The target is a phosphohydrolase from Actinophytocola.

Target sequence: MRTFTLDDAIQLARRAHEGQLDKSGRPYIAHPLRVMGGVTGTHQRMTAVLHDVVEDTDVTLDDLARLGCPPEVLAAVAAISKEPDEPQQRYLDRVKANPIALAVKRADIADNMSADRMGRLDDATQERLRRKYHEALRHLDGQPSSS

Starting minibinder sequence: MSKKEELAEKANDEMEHVNDNLPYGLEIEDLIEIAEEAAEEGEKNLEEVAEFIKKKADEAFEEAEKQGLAKLSEKQKERILFALILYYKKIKAQ

Here is the predicted structure of the unmutated complex.
Amino acid sequence: MRTFTLDDAIQLARRAHEGQLDKSGRPYIAHPLRVMGGVTGTHQRMTAVLHDVVEDTDVTLDDLARLGCPPEVLAAVAAISKEPDEPQQRYLDRVKANPIALAVKRADIADNMSADRMGRLDDATQERLRRKYHEALRHLDGQPSSS
Amino acid sequence: MSKKEELAEKANDEMEHVNDNLPYGLEIEDLIEIAEEAAEEGEKNLEEVAEFIKKKADEAFEEAEKQGLAKLSEKQKERILFALILYYKKIKAQ
Repeated sequence: MRTFTLDDAIQLARRAHEGQLDKSGRPYIAHPLRVMGGVTGTHQRMTAVLHDVVEDTDVTLDDLARLGCPPEVLAAVAAISKEPDEPQQRYLDRVKANPIALAVKRADIADNMSADRMGRLDDATQERLRRKYHEALRHLDGQPSSS
Repeated sequence: MSKKEELAEKANDEMEHVNDNLPYGLEIEDLIEIAEEAAEEGEKNLEEVAEFIKKKADEAFEEAEKQGLAKLSEKQKERILFALILYYKKIKAQ
């Protein structure tokens, strides 16, 4: 029986994101690949490359499970996949509670805030996103949501 | 927080998420106009409003796809529809 490998996760992410573009018109798959490069260990890398697959494609957690995705990776992908109508604080609390998801989310925010990514957006969008990501990092770093 | 303020916060949060993830070729302002147009239509039940919003949003998605500018999954389309309906509800509550 074949083990689900990191290469399997990468190929799945490439297929699932095929044809999707980021906000500046570049292939979306480049983002998960860069996030994968920002983490360590096989489970963190699998989670990083898959982290938007459930949220942004028609691939489901059940599909990943059927393909043999490790249970720890499945749990982390589930944790990092925001649900519709989910309050941001609840979402970030869920991410914070999963060590793999937390590491991946930090790398995700770092890629979103990179000078190259931000420099492709207009000033108003940059300011809004910087504020959003700084607030998210404050929450993940243990700051109280209600203080 | 009042129910009206809670609705507005949810609508704004969901629309911000959509905008942050909107691919090249689609503009949040064009999508918001769909919800605003729905709000101007007078008294309609929510099912009729949702159908109108979905039709208009699908037209925008299809046009972007036809021009090779954007490709959206069904999950992404559903997320956008949800945000637009919340935005409509916010408008009607004000």

All structures and binding outcomes here come from computational prediction, and none has been measured experimentally.

## Round 1

The starting binder, the first template, takes methionine in place of Lys10 and glutamine in place of Glu16. Predicted binding is reduced. Old and new side chains alike only graze the target, position 10 at Asp85 and position 16 at Arg128. The contacts explain little, though each mutation removes a charge complementary to its target neighbour.

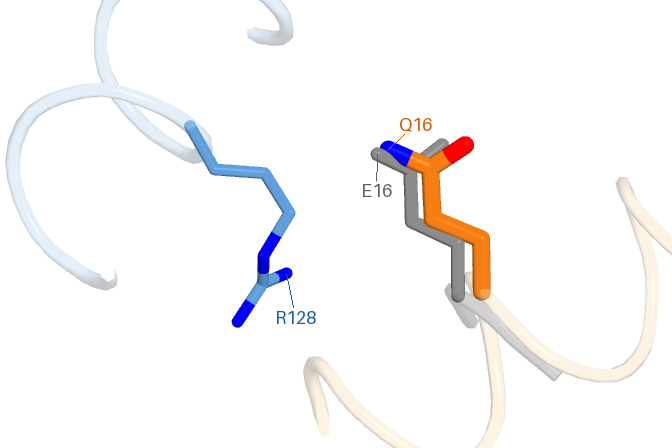
Glutamine in place of binder Glu16 near target Arg128, with the old side chain gray, the new one orange and target residues blue. The close-ups each come from a single predicted structure, whose polar contacts are dashed; some don't hold up in repeat predictions, and the text doesn't count them.

## Round 2

Alanine in place of Tyr24, lysine in place of Leu69 and aspartate in place of Glu74 give a large predicted loss. Ala24 keeps the backbone hydrogen bond to target Asp22 but loses the ring's packing against Ser24 and Gly25. Asp74 brings its negative charge close to target Asp58, while position 69 still only brushes target Leu21. Lost packing and repulsion may both contribute.

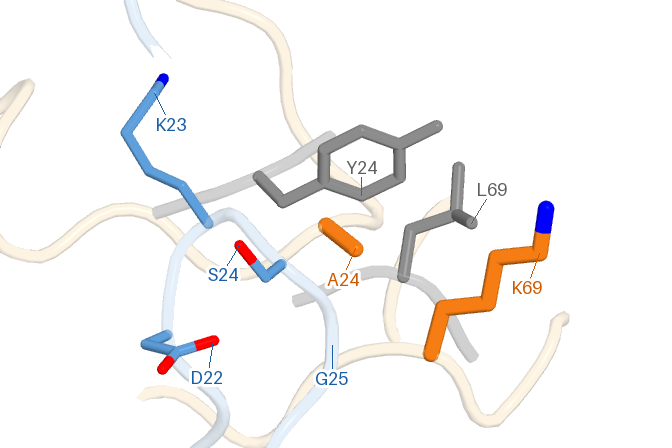
Alanine in place of binder Tyr24 and lysine in place of Leu69, with target Asp22, Lys23, Ser24 and Gly25.

## Round 3

With aspartate in place of Glu14, glutamine in place of Glu74 and tyrosine in place of Lys75, predicted affinity is far lower. The binder can no longer be placed reliably, so its new contacts are unknown. In the template, Lys75 on helix 4 hydrogen-bonds to the backbone of target Val54, Thr57 and Val59. A ring is unlikely to reproduce this, although the other mutations also alter contacting residues.

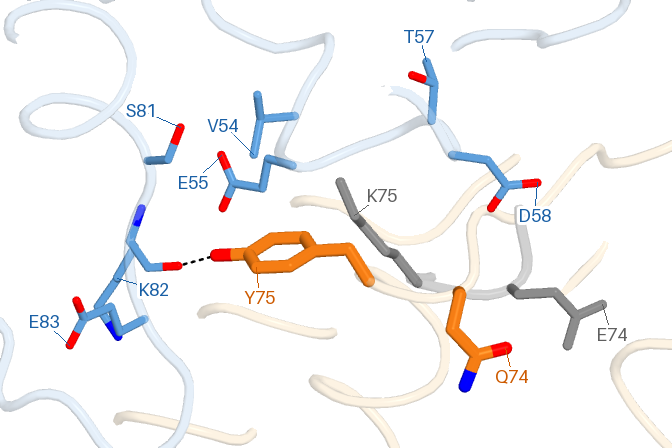
Tyrosine in place of binder Lys75 and glutamine in place of Glu74, near target Val54, Glu55, Thr57, Asp58 and Lys82.

## Round 4

This round puts glutamate in place of Pro23, histidine in place of Lys71 and lysine in place of Arg79. Predicted binding is essentially unchanged, and the template stays. Lys79 keeps the salt bridge to target Glu55 and adds one to Asp56, but leaves Pro84. In the binder's loops, Glu23 gains contact with target Gln20 and Leu21, and His71 with Gln20. Binder Glu14 loses its hydrogen bond to target Asp85, so gains and losses may cancel.

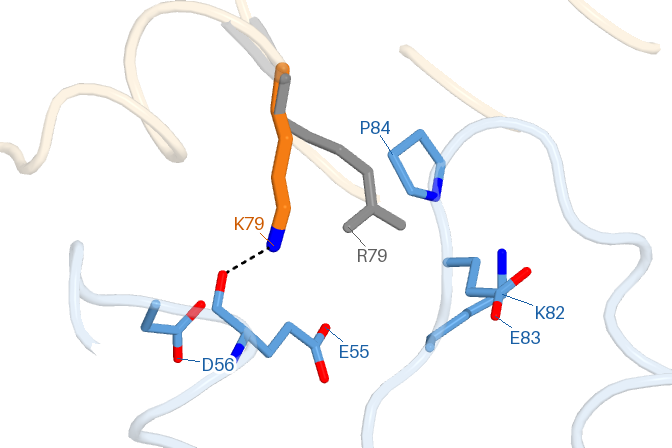
Lysine in place of binder Arg79, with target Glu55, Asp56, Lys82, Glu83 and Pro84.

## Round 5

Phenylalanine in place of both Lys75 and Leu86 is predicted to impair binding severely. No dependable arrangement of the complex emerges. Leu86 hardly reaches target Asp85 in the template, so suspicion falls on position 75, where phenylalanine has no side-chain donor for the target's backbone oxygens.

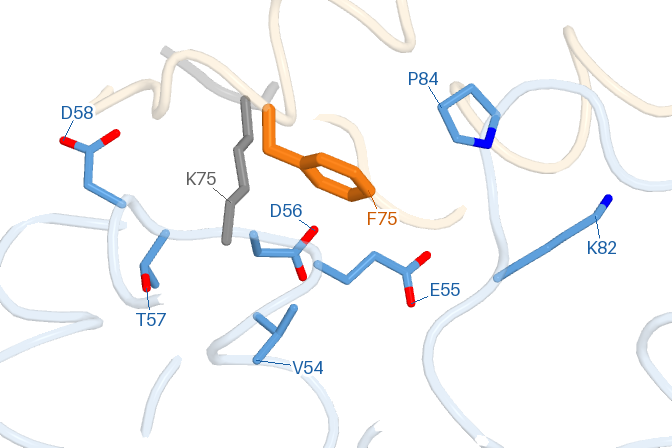
Phenylalanine in place of binder Lys75, beside target Val54, Glu55, Asp56, Thr57 and Asp58.

## Round 6

The binder receives phenylalanine in place of Glu14, alanine in place of His17 and methionine in place of Phe82. The predicted loss is large. Helix 1 gives up the hydrogen bonds from Glu14 to the backbone of target Asp85 and from His17 to target Glu55. Met82 still rests on target Pro84 and Asp85, making the missing polar contacts the likelier cause.

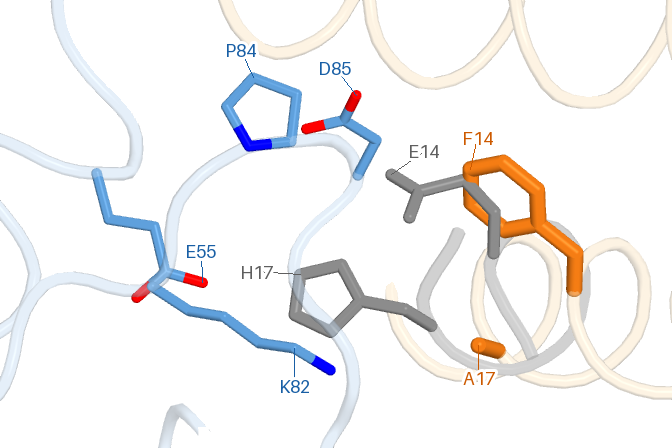
Phenylalanine in place of binder Glu14 and alanine in place of His17, with target Glu55, Lys82, Pro84 and Asp85.

## Round 7

With glutamine in place of Asn19, lysine in place of Asn21 and lysine in place of Gln67, predicted binding is improved. Asn21 had no lasting contact, whereas Lys21 reaches from helix 1 to form salt bridges with target Asp52, Glu55 and Asp56. This charge match plausibly drives the gain, even as binder Arg79 loses its bridge to Glu55. Gln19 keeps its backbone bond to target Lys23 and adds packing against Arg128, while Lys67 makes no stable contact. This design becomes the template.

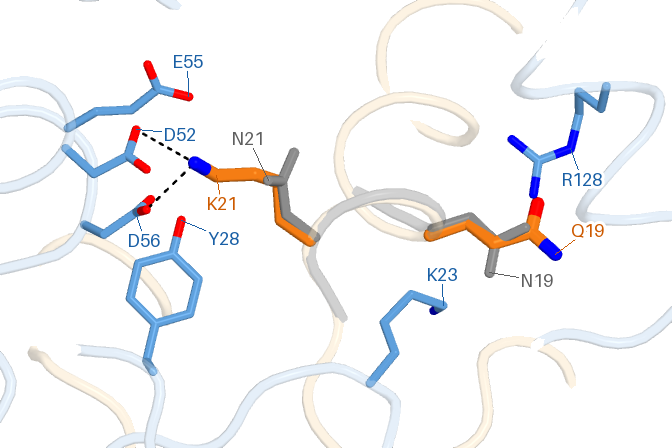
Glutamine in place of binder Asn19 and lysine in place of Asn21, with target Lys23, Asp52, Glu55, Asp56 and Arg128.

## Round 8

Isoleucine in place of Lys10, alanine in place of Glu14 and glutamate in place of Lys21 lower the predicted affinity. Glu21 trades the salt bridges to the acidic cluster for likely repulsion from target Asp56. Target Asp85 also loses both the salt bridge that Lys10 makes in this template and the hydrogen bond from Glu14. Any of these could matter.

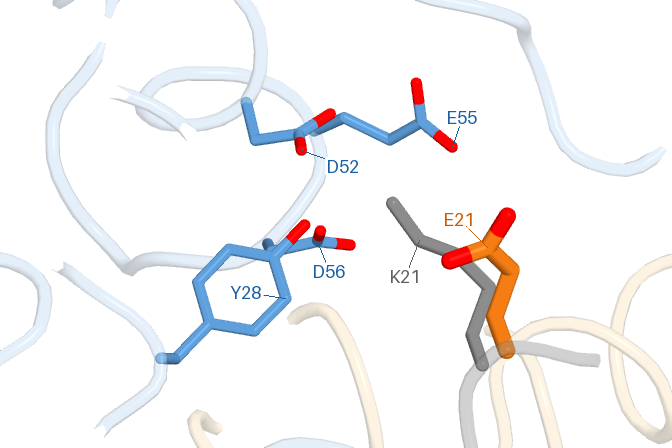
Glutamate in place of binder Lys21, with target Tyr28, Asp52, Glu55 and Asp56.

## Round 9

Next come asparagine in place of Lys10, leucine in place of Lys21 and glutamine in place of Lys75. Predicted binding is sharply reduced, and the binder's position becomes uncertain. The template's lysines engage target Asp85, the cluster around Glu55 and the Val54 backbone, respectively. Removing so much positive charge opposite an acidic surface probably hurts, but the individual effects cannot be separated.

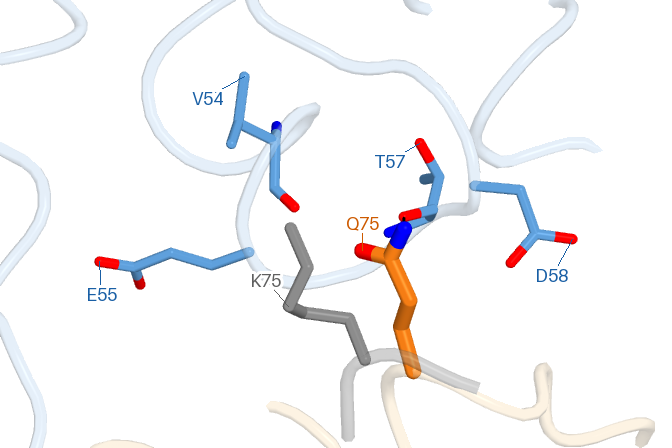
Glutamine in place of binder Lys75, with target Val54, Glu55, Thr57 and Asp58.

## Round 10

Arginine in place of Lys10 and glutamate in place of Asp13 bring a predicted gain. Arg10 preserves the salt bridge to target Asp85, and the longer Glu13 just reaches target Glu86, Pro87 and Gln88. Elsewhere, binder Lys71 gains a backbone hydrogen bond with target Gly19. These modest changes offer no single explanation. Both mutations enter the template.

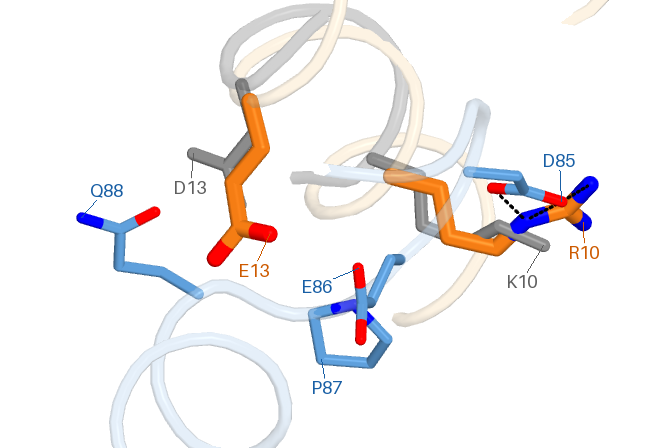
Arginine in place of binder Lys10 and glutamate in place of Asp13, with target Asp85, Glu86, Pro87 and Gln88.

## Round 11

With aspartate in place of Glu16, phenylalanine in place of Gln19 and aspartate in place of Ser73, predicted affinity is much lower. Ser73, in the loop before helix 4, hydrogen-bonded to the backbone of target Asp56. Asp73 bonds to the Asp58 backbone instead, putting like charges together, and binder Glu74 loses its own bond there. Phe19 drops the backbone bond to target Lys23. Asp16 gains a salt bridge to target Arg128, but binder Asp20 loses one, so there is probably little compensation.

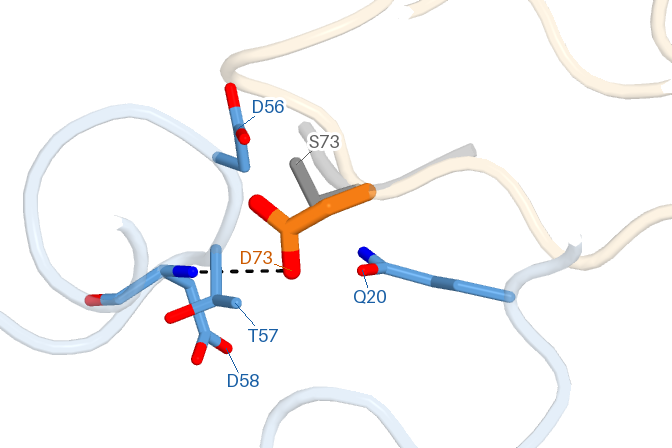
Aspartate in place of binder Ser73, with target Gln20, Asp56, Thr57 and Asp58.

## Round 12

Serine in place of Glu13 and aspartate in place of Gln76 are predicted to impair binding. The neutral Gln76 hydrogen-bonded to target Gln20 and lay against Asp56. Asp76 loses those contacts and probably repels Asp56. Ser13 only skims target Lys82, and binder Arg79 and Phe82 come off target Pro84.

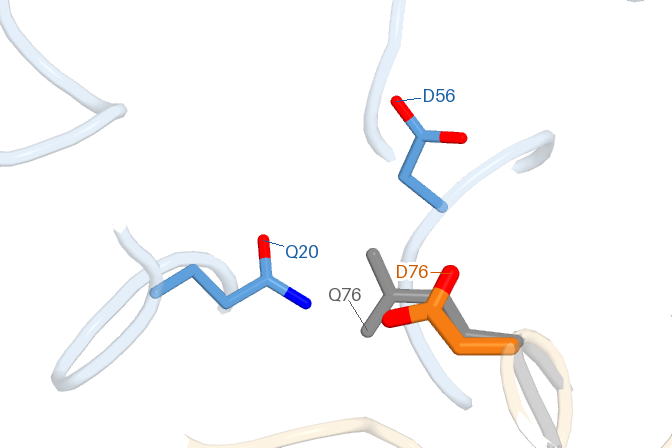
Aspartate in place of binder Gln76, with target Gln20 and Asp56.

## Round 13

The mutations are tyrosine in place of Leu22 and lysine in place of Glu74. Predicted binding is reduced. Lys74 keeps the backbone hydrogen bond to target Asp58 but forms no salt bridge, despite its complementary charge. Position 22 stays marginal, and neighbouring Pro23 slips off target Leu21. The contacts leave the loss largely unexplained.

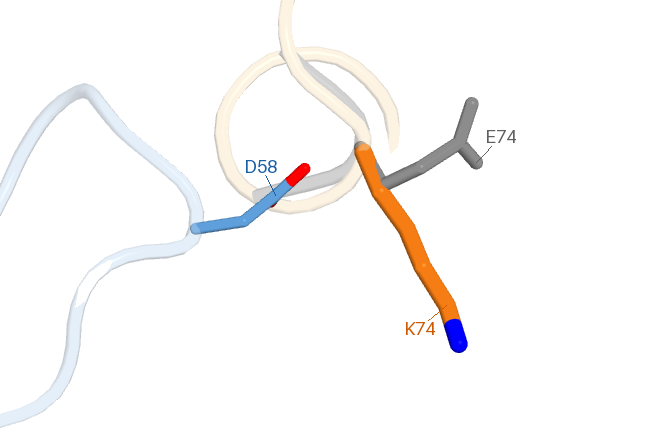
Lysine in place of binder Glu74, with target Asp58.

## Round 14

Phenylalanine in place of Leu22 and valine in place of Tyr24 yield a predicted loss. Val24 lies against target Lys23 and Gly25 but lacks the tyrosine's Ser24 contact and backbone bond to Asp22. Phe22, like the leucine, scarcely meets target Lys23. The binder's loop may simply fit less well.

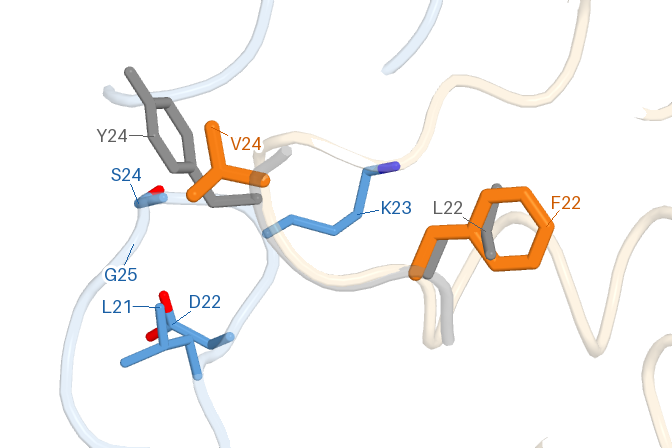
Valine in place of binder Tyr24 and phenylalanine in place of Leu22, with target Leu21 through Gly25.

## Round 15

With glutamate in place of Lys3, proline in place of Tyr24 and glutamate in place of Asp30, predicted binding is about the same. Positions 3 and 30 make no persistent target contact. Proline cannot donate the backbone hydrogen bond to target Asp22, but packs against Leu21 and Gly25, which may compensate. Neither that bond nor an aromatic ring appears essential. The template is retained.

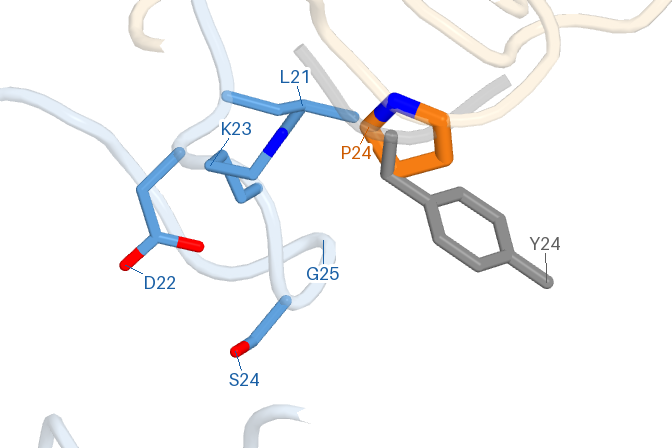
Proline in place of binder Tyr24, with target Leu21 through Gly25.

## Round 16

This round introduces arginine in place of Glu9, asparagine in place of Pro23 and leucine in place of Phe82. Predicted affinity is higher. Arg9 adds packing against target Pro87, and binder Glu13 now hydrogen-bonds to the Gln88 backbone. Leu82 maintains the contact with target Pro84 and Asp85. Asn23 makes only glancing contact, but binder Tyr24 takes over the packing on target Leu21. The gain may come from helix 1 engaging more of the target, and all three mutations are carried forward.

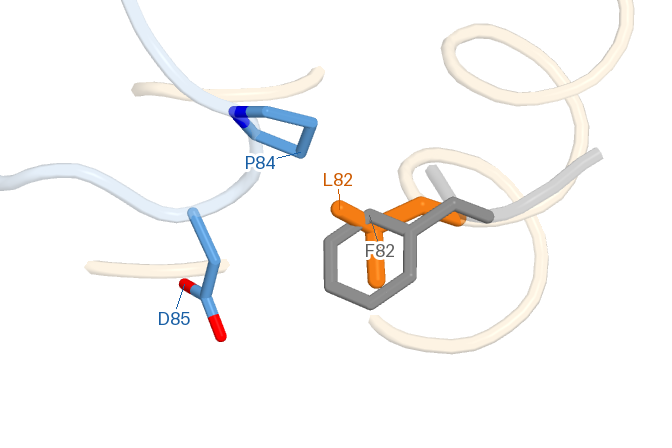
Leucine in place of binder Phe82, with target Pro84 and Asp85.

## Round 17

Arginine in place of Asp20, asparagine in place of Lys21 and tryptophan in place of Tyr24 cause a large predicted loss. Arg20 forfeits the salt bridges to target Arg128 and Lys132, while Asn21 offers only a hydrogen bond to target Asp56. Trp24, for all its bulk, hardly touches target Lys23, Ser24 and Gly25. Losing the charge match at both the basic and acidic patches is a likely cause.

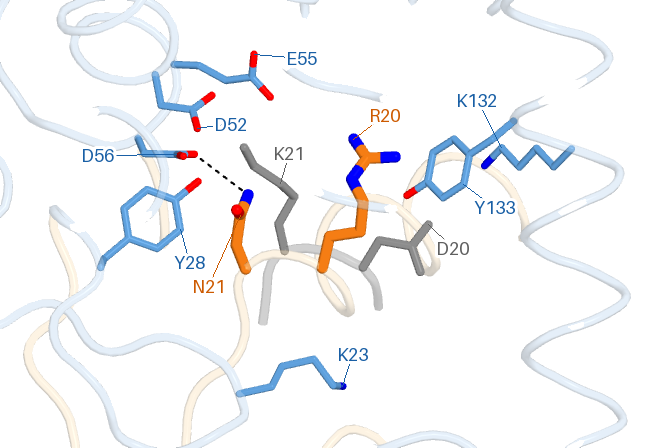
Arginine in place of binder Asp20 and asparagine in place of Lys21, with target Lys23, Asp52, Glu55, Asp56 and Lys132.

## Round 18

With methionine in place of Glu13, isoleucine in place of Leu69 and methionine in place of Lys75, predicted binding is greatly reduced. Met75 is long and flexible like lysine but lacks its ammonium group, and the hydrogen bonds to the backbone of target Val54, Thr57 and Val59 disappear. Met13 loses the bond to target Gln88, binder Glu16 loses a salt bridge to target Arg128, and position 69 remains peripheral. Shape alone seems insufficient at position 75.

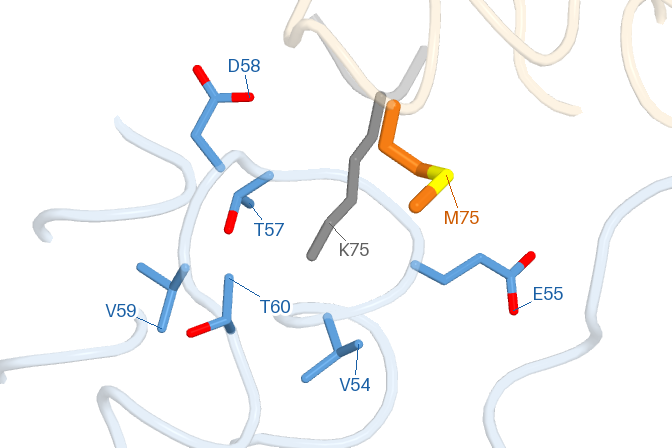
Methionine in place of binder Lys75, with target Val54, Glu55, Thr57, Asp58, Val59 and Thr60.

## What the predictions favor

The best design comes from round 16 and also carries the mutations of rounds 7 and 10. Its predicted binding is far better than the starting binder's, and its interface is modelled with confidence.

Final sequence: MSKKEELARRANEEMEHVQDKLNYGLEIEDLIEIAEEAAEEGEKNLEEVAEFIKKKADEAFEEAEKKGLAKLSEKQKERILLALILYYKKIKAQ

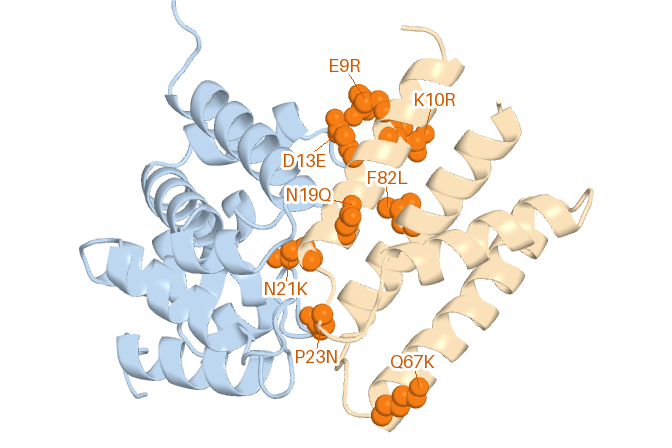
The final complex, with the target pale blue, the binder pale orange and side chains that differ from the start as orange spheres.

Since mutations always come in groups, the preferences at single positions are inferences. The predictions favor positive charge toward the target's acidic loops: binder Lys21 at Asp52, Glu55 and Asp56, Arg10 at Asp85, and Lys75 at the backbone of Val54, Thr57 and Val59. Every design lacking Lys75 shows a large predicted loss. Toward target Arg128 and Lys132 they favor negative charge, supplied by binder Asp20 and, at Arg128, Glu16.

Hydrogen bonds from binder Glu13, Glu14, His17, Ser73 and Gln76 complete the polar interface. Packing comes from binder Arg9 on target Pro87, Arg79 and Leu82 on Pro84, and Tyr24 on Leu21, Ser24 and Gly25. Proline appears tolerated at position 24, as does lysine at 79.

The predictions disfavor acidic side chains at binder positions 21, 73 and 76, which face the target's Asp56 to Asp58 stretch, and positive charge at position 20. They also disfavor trading charged or hydrogen-bonding contacts for hydrophobic bulk.